User: My starting design is a nanobody against the bacterial large ribosomal subunit protein uL29. How does it sit?

Target: MADLNNYVSGGGKTVKTHEIRDRVCKADDAELKSILDDCARELLNLRTQAMLQQVPNPMRIRHVRKLIARVQTEQTARRHKAEMQITAA

Nanobody: QVQLQESGGGLVQAGGSLRLSCAASERTHSIKAMGWFRQGPGKEREFAAAIHLILDITYYADSVKGRFTISRDNDKNTVYLQMNSLKPDDTAVYYCAAQERGFIFTPVKESEMQYWGQGTQVTVSS

A model of the two together, with the target as the first chain:
């Protein structure tokens, strides 16, 4: 399969990992939740395609899972930072 | 409920440039992606370009890569399509489209778009 550190978009553009990380860091909490909801729907669609014996691109599944992990890491970091500030008070 | 209004179409000579704009009527962050489709004479409507409004991931059809650039303003209600090095084959009605679900790493499909503009004619003469 192709380069796992780059995402392949529709229309052939490759999006670099650091660009995705930067956008995730700048998104607000509501936007992060919205991205996770979209990722969950996309994973369901891709799994449904596989059950119907259509051959989905396995790179898409991996890319969606990677994006989920990045968003969850950011959410955890924000929660941890907030908890440290409360505990220090 | 969301209405899309295109502007910027017109007649231009081959090799010229045009900039299309599409404004959404409502300020809602439920719109996750916007883009452009085009339909040339006697052809089926085809994808041209799209942008994810949170992640700024851009997508282009192979036929327009390097010549077209999609962008948005900071409020996420307006997208632009800068079209450079125009060819007669670019003659088409250009439609703005939007969807409430963000596409991520998948081809942008006409059937997934929920809101459509009326279209703006772009004519490229030789």
């Amino acid at each position: 399969m192709a380069d796992l550190n780059n995402y392949v978009s529709g229309g052939g553009k490759t999006v670099k990992t650091h660009e995705i990380r930067d956008r995730v860091c700048k998104a607000d909490d509501a936007e992060l939740k919205s991205i996770l909801d979209d990722c969950a729907r996309e994973l369901l669609n891709l799994r449904t395609q596989a059950m119907l014996q259509q051959v989905p691109n396995p790179m898409r599944i991996r890319h969606v899972r990677k994006l989920i992990a990045r968003v969850q890491t950011e959410q955890t970091a924000r929660r941890h930072k907030a908890e440290m500030q409360i505990t220090a008070a | 409920q969301v209405q899309l209004q295109e502007s910027g179409g017109g007649l231009v000579q081959a090799g010229g440039s045009l900039r299309l704009s599409c404004a959404a009527s409502e300020r809602t962050h439920s719109i996750k992606a916007m883009g452009w489709f085009r339909q040339g004479p006697g052809k089926e409507r085809e994808f041209a370009a799209a942008i994810h409004l949170i992640l700024d991931i851009t997508y282009y059809a192979d036929s327009v890569k390097g010549r077209f650039t999609i962008s948005r303003d900071n409020d996420k209600n307006t997208v632009y399509l800068q079209m450079n090095s125009l060819k007669p084959d670019d003659t088409a009605v250009y439609y703005c489209a939007a969807q409430e679900r963000g596409f991520i790493f998948t081809p942008v499909k006409e059937s997934e778009m929920q809101y459509w503009g009326q279209g703006t004619q772009v004519t490229v003469s030789s």

Model: It lies mainly against the target's helices. In CDR2, Ile54, Leu55 and Ile57 cover the target's Val15, Ile20, Ile35 and Leu67, while Asp56 pairs with its Arg23. In CDR3, Phe105 rests against the target's Tyr7, His63, Val64 and Leu67. Numbering is sequential along each chain, with no antibody scheme. All structures and binding outcomes here are computed predictions, not measurements.

User: What happens with tyrosine in place of His52 and leucine in place of Ile54, both in CDR2?

Model: Predicted affinity rises, and this design becomes the template. His52 has no stable contact, whereas tyrosine lies against the target's Asp38 and hydrogen-bonds to it. Leu54 keeps the target's Glu31 and Ile35 and adds Ser34. The pose moves, and the binder's Lys32 gains a salt bridge to Asp38. Either edit could be responsible.

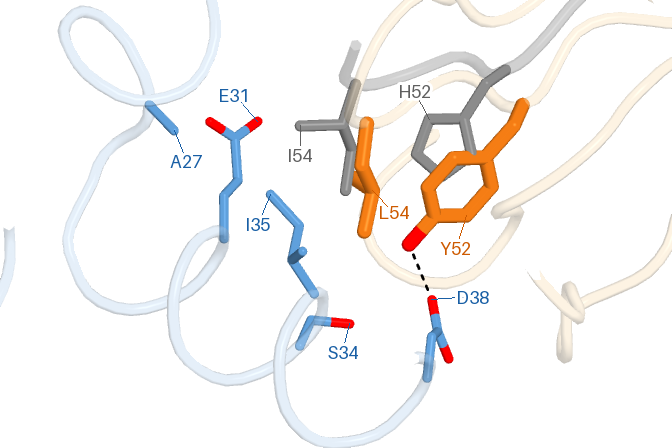
Tyr52 and Leu54 near the target's Ser34, Ile35 and Asp38, with old side chains gray, new ones orange and target residues blue. The close-ups each come from a single predicted structure, whose polar contacts are dashed; a bond that most other predictions lack is treated as absent in the text.

User: And phenylalanine in place of Leu55, with leucine in place of Arg101 in CDR3?

Model: The modelled interaction gets much weaker, with no reliable pose. Leu55 fits among the target's Arg23, Ile35 and Leu67, where a ring may be too bulky, though the effect of losing Arg101 cannot be separated out.

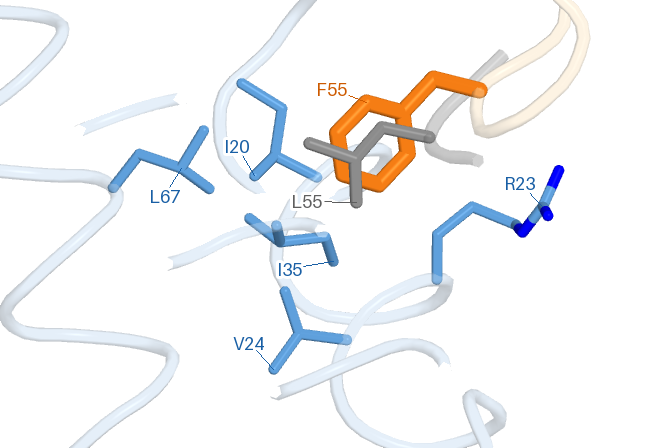
Phenylalanine at 55 beside the target's Arg23, Ile35 and Leu67.

User: What about alanine in place of Asp56 and methionine in place of Ile57?

Model: The pair is predicted to be neutral, so the template stays. Ala56 trades the salt bridge to the target's Arg23 for a backbone hydrogen bond. Met57 gives up isoleucine's contact with the target's Ile20 and only grazes Arg23.

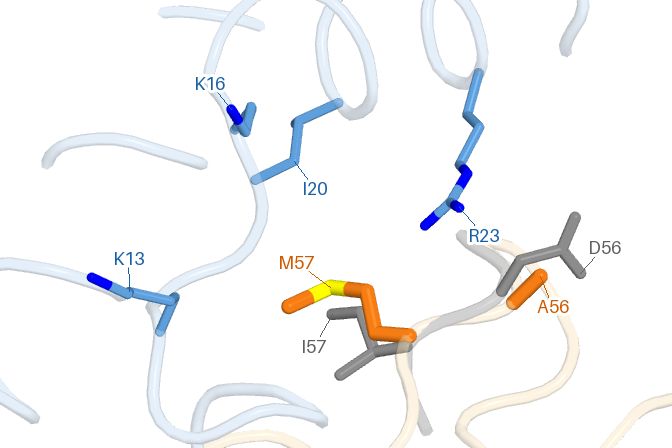
Ala56 and Met57 near the target's Ile20 and Arg23.

User: Aspartate in place of Tyr52, and arginine in place of Pro107 in CDR3?

Model: That design ranks lower and cannot be placed with confidence. Aspartate would bring a negative charge toward the target's Asp38, tyrosine's partner. Arginine replaces a rigid proline lying against the target's Tyr7. Either could do harm.

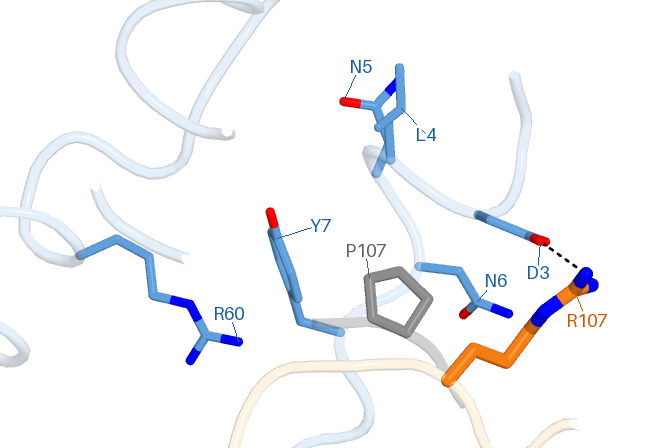
Arginine at 107 near the target's Tyr7 and Arg60.

User: How about glutamate in place of Ile57 and glutamine in place of Phe103 in CDR3?

Model: Predicted affinity falls sharply, and no dependable pose emerges. Ile57 touches the target's hydrophobic Ile20, probably a poor neighbour for a charge. Phe103 only brushes the target's Glu42, but its replacement may matter too.

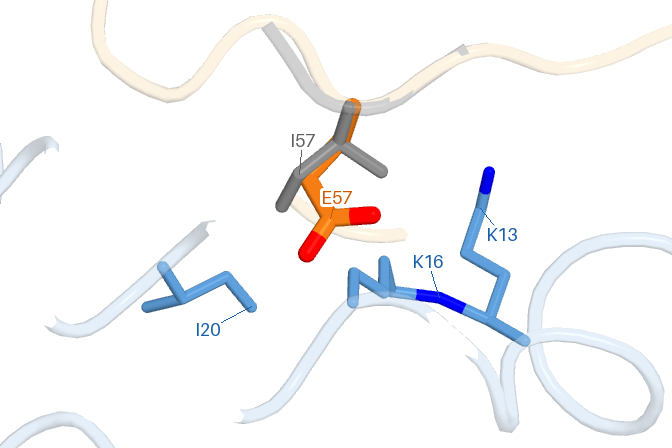
Glutamate at 57, overlaid on the template's pose, near the target's Lys13, Lys16 and Ile20.

User: What does arginine in place of Lys32 in CDR1 do, with glycine in place of Gln99 in CDR3?

Model: The modelled interaction gets stronger, making this the template. Arg32 keeps the salt bridge to the target's Asp38 but drops lysine's hydrogen bond to Ser34. Position 99 has no lasting contact either way. Arginine's broad charged group may suit the aspartate, but the contacts do not explain the gain.

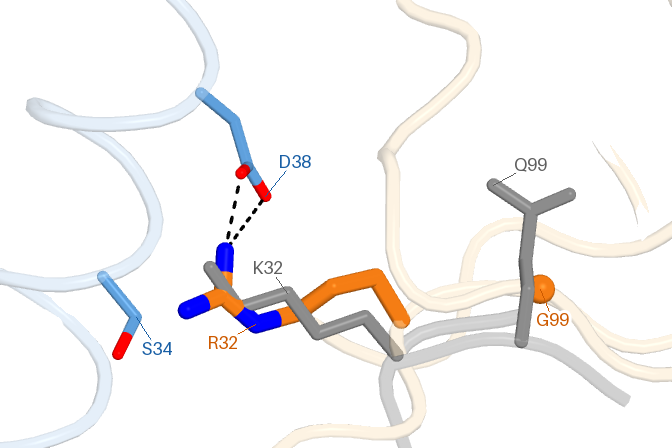
Arg32 and Gly99, with the target's Ser34 and Asp38.

User: Suppose alanine in place of Asp56 comes with glycine in place of Arg101.

Model: This is predicted to be beneficial, and both edits enter the template. Ala56 again swaps its salt bridge for a backbone hydrogen bond to the target's Arg23, and the binder's Leu55 gains one too. Arg101 sits against the target's Arg41, so the contact-free glycine plausibly relieves repulsion. Neither edit is isolated.

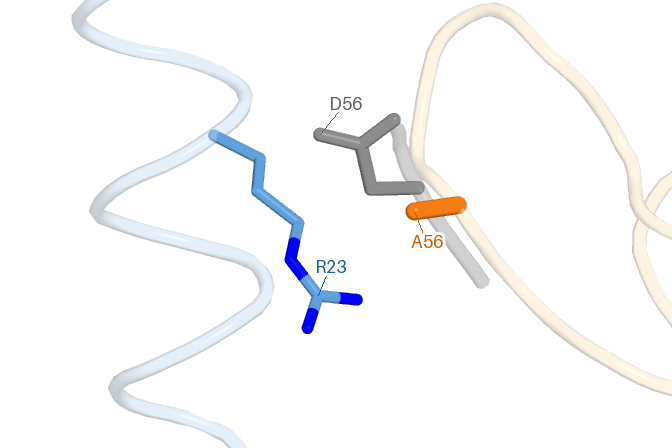
Alanine at 56 beside the target's Arg23.

User: And just leucine in place of Ile104, in CDR3?

Model: Predicted affinity falls. Ile104 touches the target's Asp38, Cys39 and Leu67, and its backbone hydrogen-bonds to Glu42. Leucine retains only Leu67. The side chains are the same size, so isoleucine's branching near the backbone probably matters.

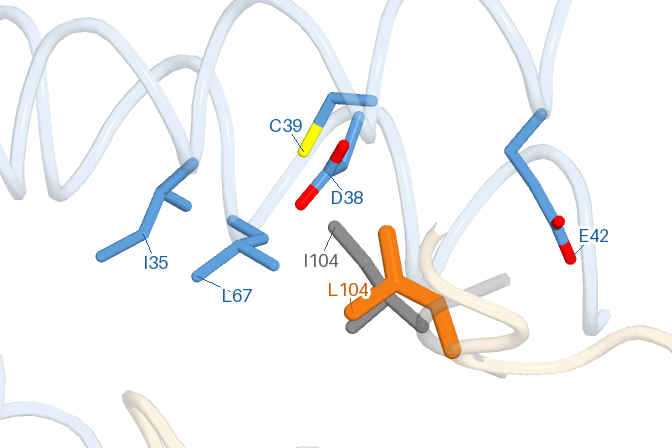
Leucine at 104 among the target's Asp38, Cys39, Glu42 and Leu67.

User: Glutamate in place of Ser111, further along CDR3?

Model: The ranking is essentially unchanged, and the template keeps serine. Neither residue makes steady contact with the target, so the new charge has no evident partner.

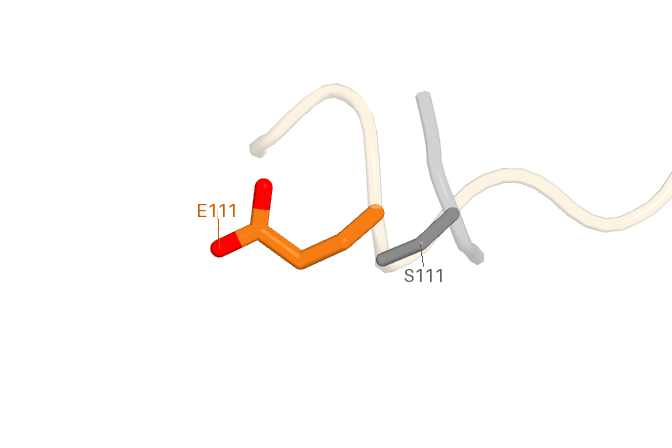
Glutamate at 111, with no target residue close enough to draw.

User: What about lysine in place of Arg32 and leucine in place of Phe103?

Model: The design ranks lower. Lys32 keeps the salt bridge to the target's Asp38 and regains the hydrogen bond to Ser34. Leu103 makes a backbone hydrogen bond to the target's Glu42 but loses the ring's contact with Asn45. The added bonds apparently do not compensate, and either edit may carry the cost.

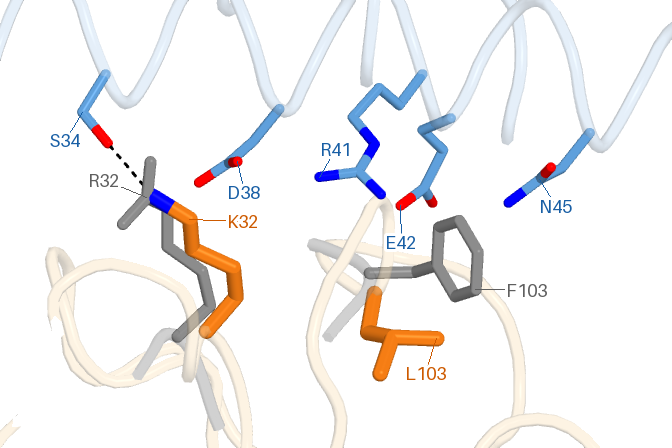
Lys32 and Leu103 near the target's Ser34, Asp38, Glu42 and Asn45.

User: Now take lysine in place of Arg32 with phenylalanine in place of Leu55.

Model: The pair is predicted to be strongly deleterious, leaving no trustworthy pose. Lys32 reaches the target's Asp38 in other designs, while both designs with Phe55 fare very poorly. That points to the ring crowding leucine's site by the target's Arg23, Ile35 and Leu67, though it is never tested alone.

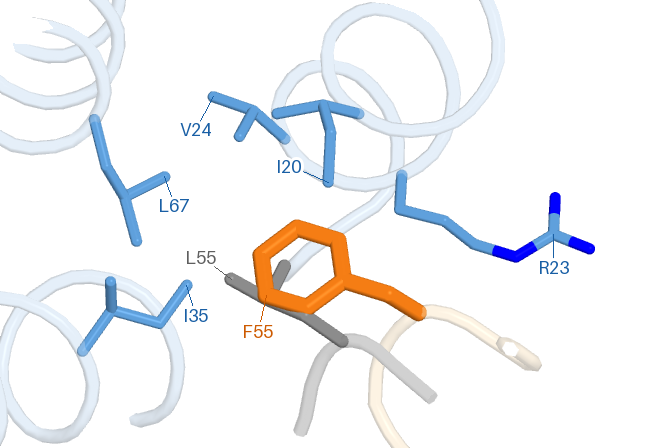
Phenylalanine at 55 amid the target's Arg23, Val24, Ile35 and Leu67.

User: Tryptophan in place of Tyr52 and tyrosine in place of Ile57?

Model: The modelled interaction gets weaker. Trp52 touches the target's Ile35 and Asp38 but lacks tyrosine's hydrogen bond. Tyr57 keeps the target's Ile20 and adds a hydrogen bond to His63. The larger rings seem to displace the binder: its Ala56 loses the bond to the target's Arg23, and its framework Lys76 loses a salt bridge to Glu31.

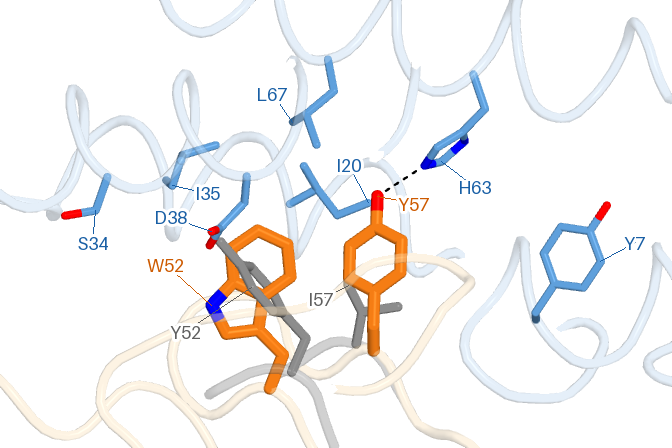
Trp52 and Tyr57 near the target's Ile20, Ile35, Asp38 and His63.

User: What does isoleucine in place of Ala33 do, in CDR1?

Model: The design ranks higher and becomes the template. Neither residue holds a contact with the target, so the effect is probably indirect, perhaps through support for CDR3. There, Phe103 gains the target's Arg41 and Phe105 gains Glu42 and Arg60, while Ile104 lets go of Asp38, Cys39 and Leu67.

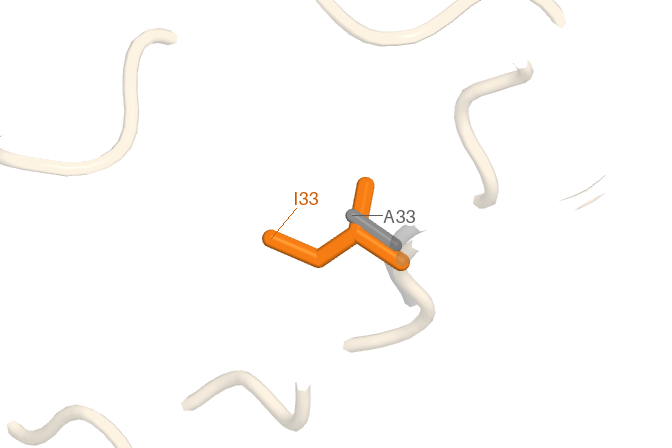
Isoleucine at 33, with no target residue near enough to show.

User: And phenylalanine in place of Tyr52, with arginine in place of Ile104?

Model: Predicted affinity falls steeply. Lacking the hydroxyl, Phe52 hardly reaches the target's Asp38. Arg104 loses the backbone hydrogen bond to the target's Glu42 and only skims it and the like-charged Arg41. The pose changes, and the binder's Arg32, Leu54 and Leu55 also lose contacts. Both edits could contribute.

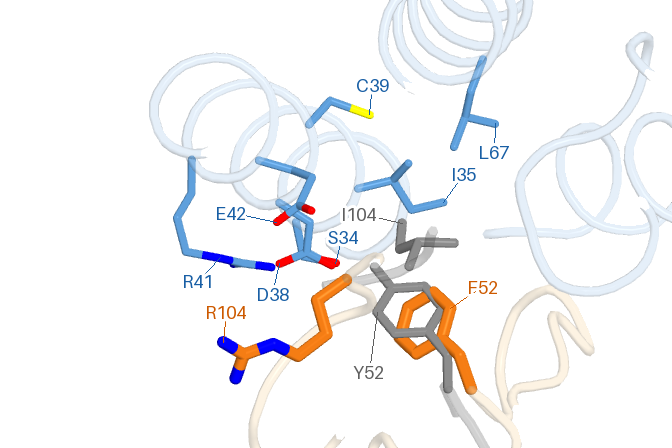
Phe52 and Arg104 near the target's Asp38, Arg41 and Glu42.

User: Aspartate in place of Pro107?

Model: It is predicted to be deleterious. Proline now rests against the target's Arg60, yet aspartate forms no lasting contact despite the opposite charge. The binder shifts, Phe103 leaves the target's Arg41 and Asn45, and Ile104 loses its bond to Glu42. Proline's rigidity probably helps hold the loop.

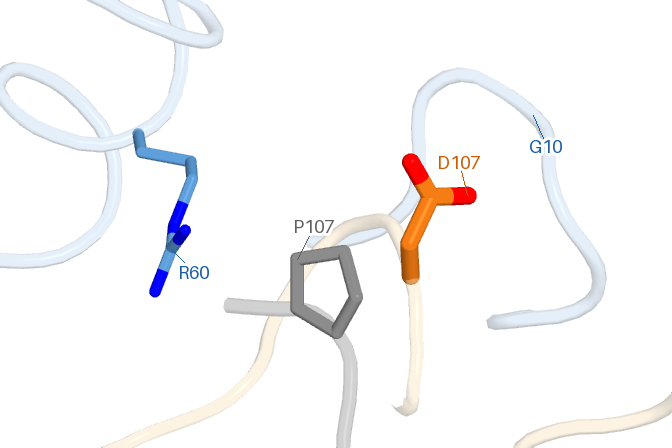
Aspartate at 107 near the target's Gly10 and Arg60.

User: What about alanine in place of Thr106, next door?

Model: Predicted affinity holds about level, so threonine stays. Thr106 hydrogen-bonds to the target's Glu42 through backbone and side chain, while alanine makes only glancing contacts, and the binder's Pro107 leaves the target's Arg60. Those bonds seem to add little, perhaps because water can replace them.

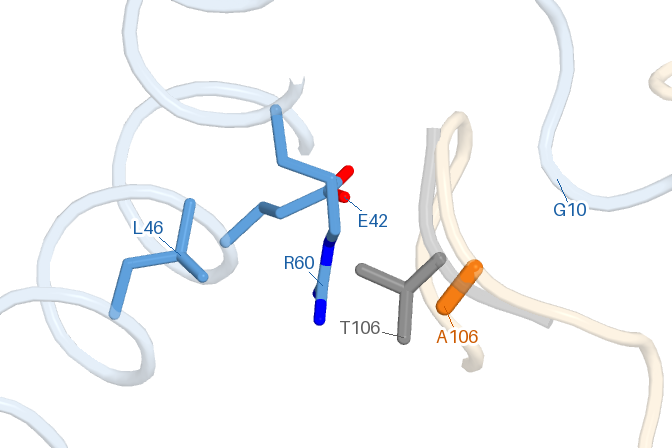
Alanine at 106 near the target's Gly10, Glu42 and Arg60.

User: Lysine in place of Tyr52, and alanine in place of Gly102 in CDR3?

Model: This design ranks lower. Although its charge complements the target's Asp38, Lys52 makes no stable contact, so tyrosine's packing and hydrogen bond are gone. Ala102, like glycine, only grazes the target's Asp38 and Arg41. The pose moves, and the binder's Leu55 leaves the target's Val24. Losing tyrosine is the likelier cause, though unproven.

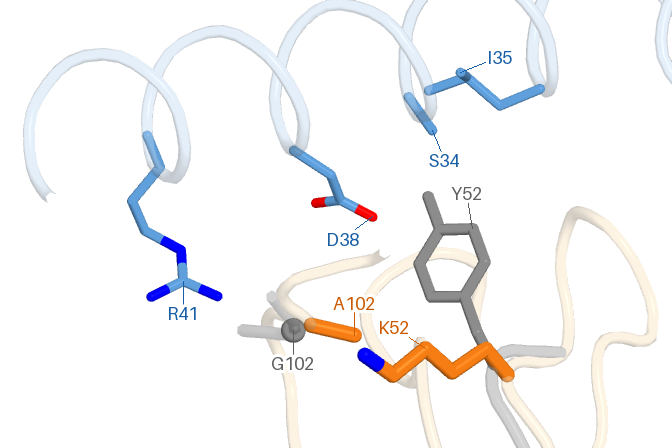
Lys52 and Ala102 near the target's Asp38 and Arg41.

User: Which design is best overall?

Model: The template carrying Arg32, Ile33, Tyr52, Leu54, Ala56, Gly99 and Gly101. It ranks far higher than the start, and its predicted interface is confident.

Its sequence: QVQLQESGGGLVQAGGSLRLSCAASERTHSIRIMGWFRQGPGKEREFAAAIYLLLAITYYADSVKGRFTISRDNDKNTVYLQMNSLKPDDTAVYYCAAGEGGFIFTPVKESEMQYWGQGTQVTVSS

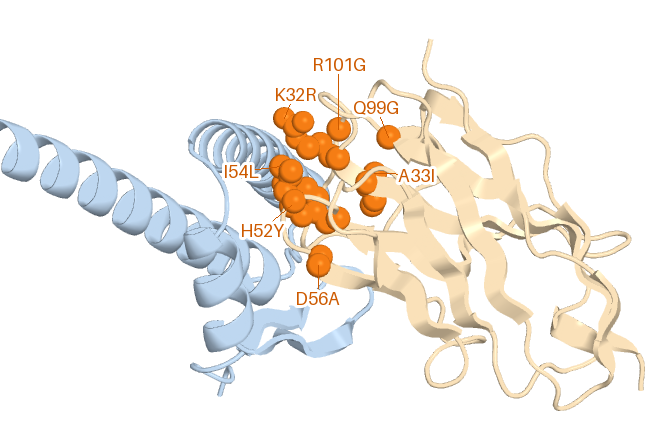
The whole final complex, with the target pale blue, the binder pale orange and side chains that differ from the start as orange spheres.

User: So what does this target want from a binder?

Model: The predictions favor Arg32 and Tyr52 meeting the target's Asp38 with a positive charge and a hydroxyl-bearing ring. They favor aliphatic Leu54, Leu55 and Ile57 over the target's Ile20, Val24, Ile35 and Leu67, with the backbone at binder positions 55 and 56 bonding to the target's Arg23.

In CDR3, they favor aromatic Phe103 along the target's Arg41 and Asn45, and Phe105 against its Tyr7, Arg60, His63, Val64 and Leu67, though Phe105 is never varied. Branched Ile104 bonds through its backbone to the target's Glu42, while Pro107 and a bulkier residue at 33 appear to shape the loop. Binder positions 106 and 111 look tolerant.

They disfavor leucine at 104 and aspartate at 107. On the less certain evidence of paired edits, they also disfavor replacing Tyr52, a ring at 55, an acid at 57, and arginine at 101 or 104 near the target's Arg41.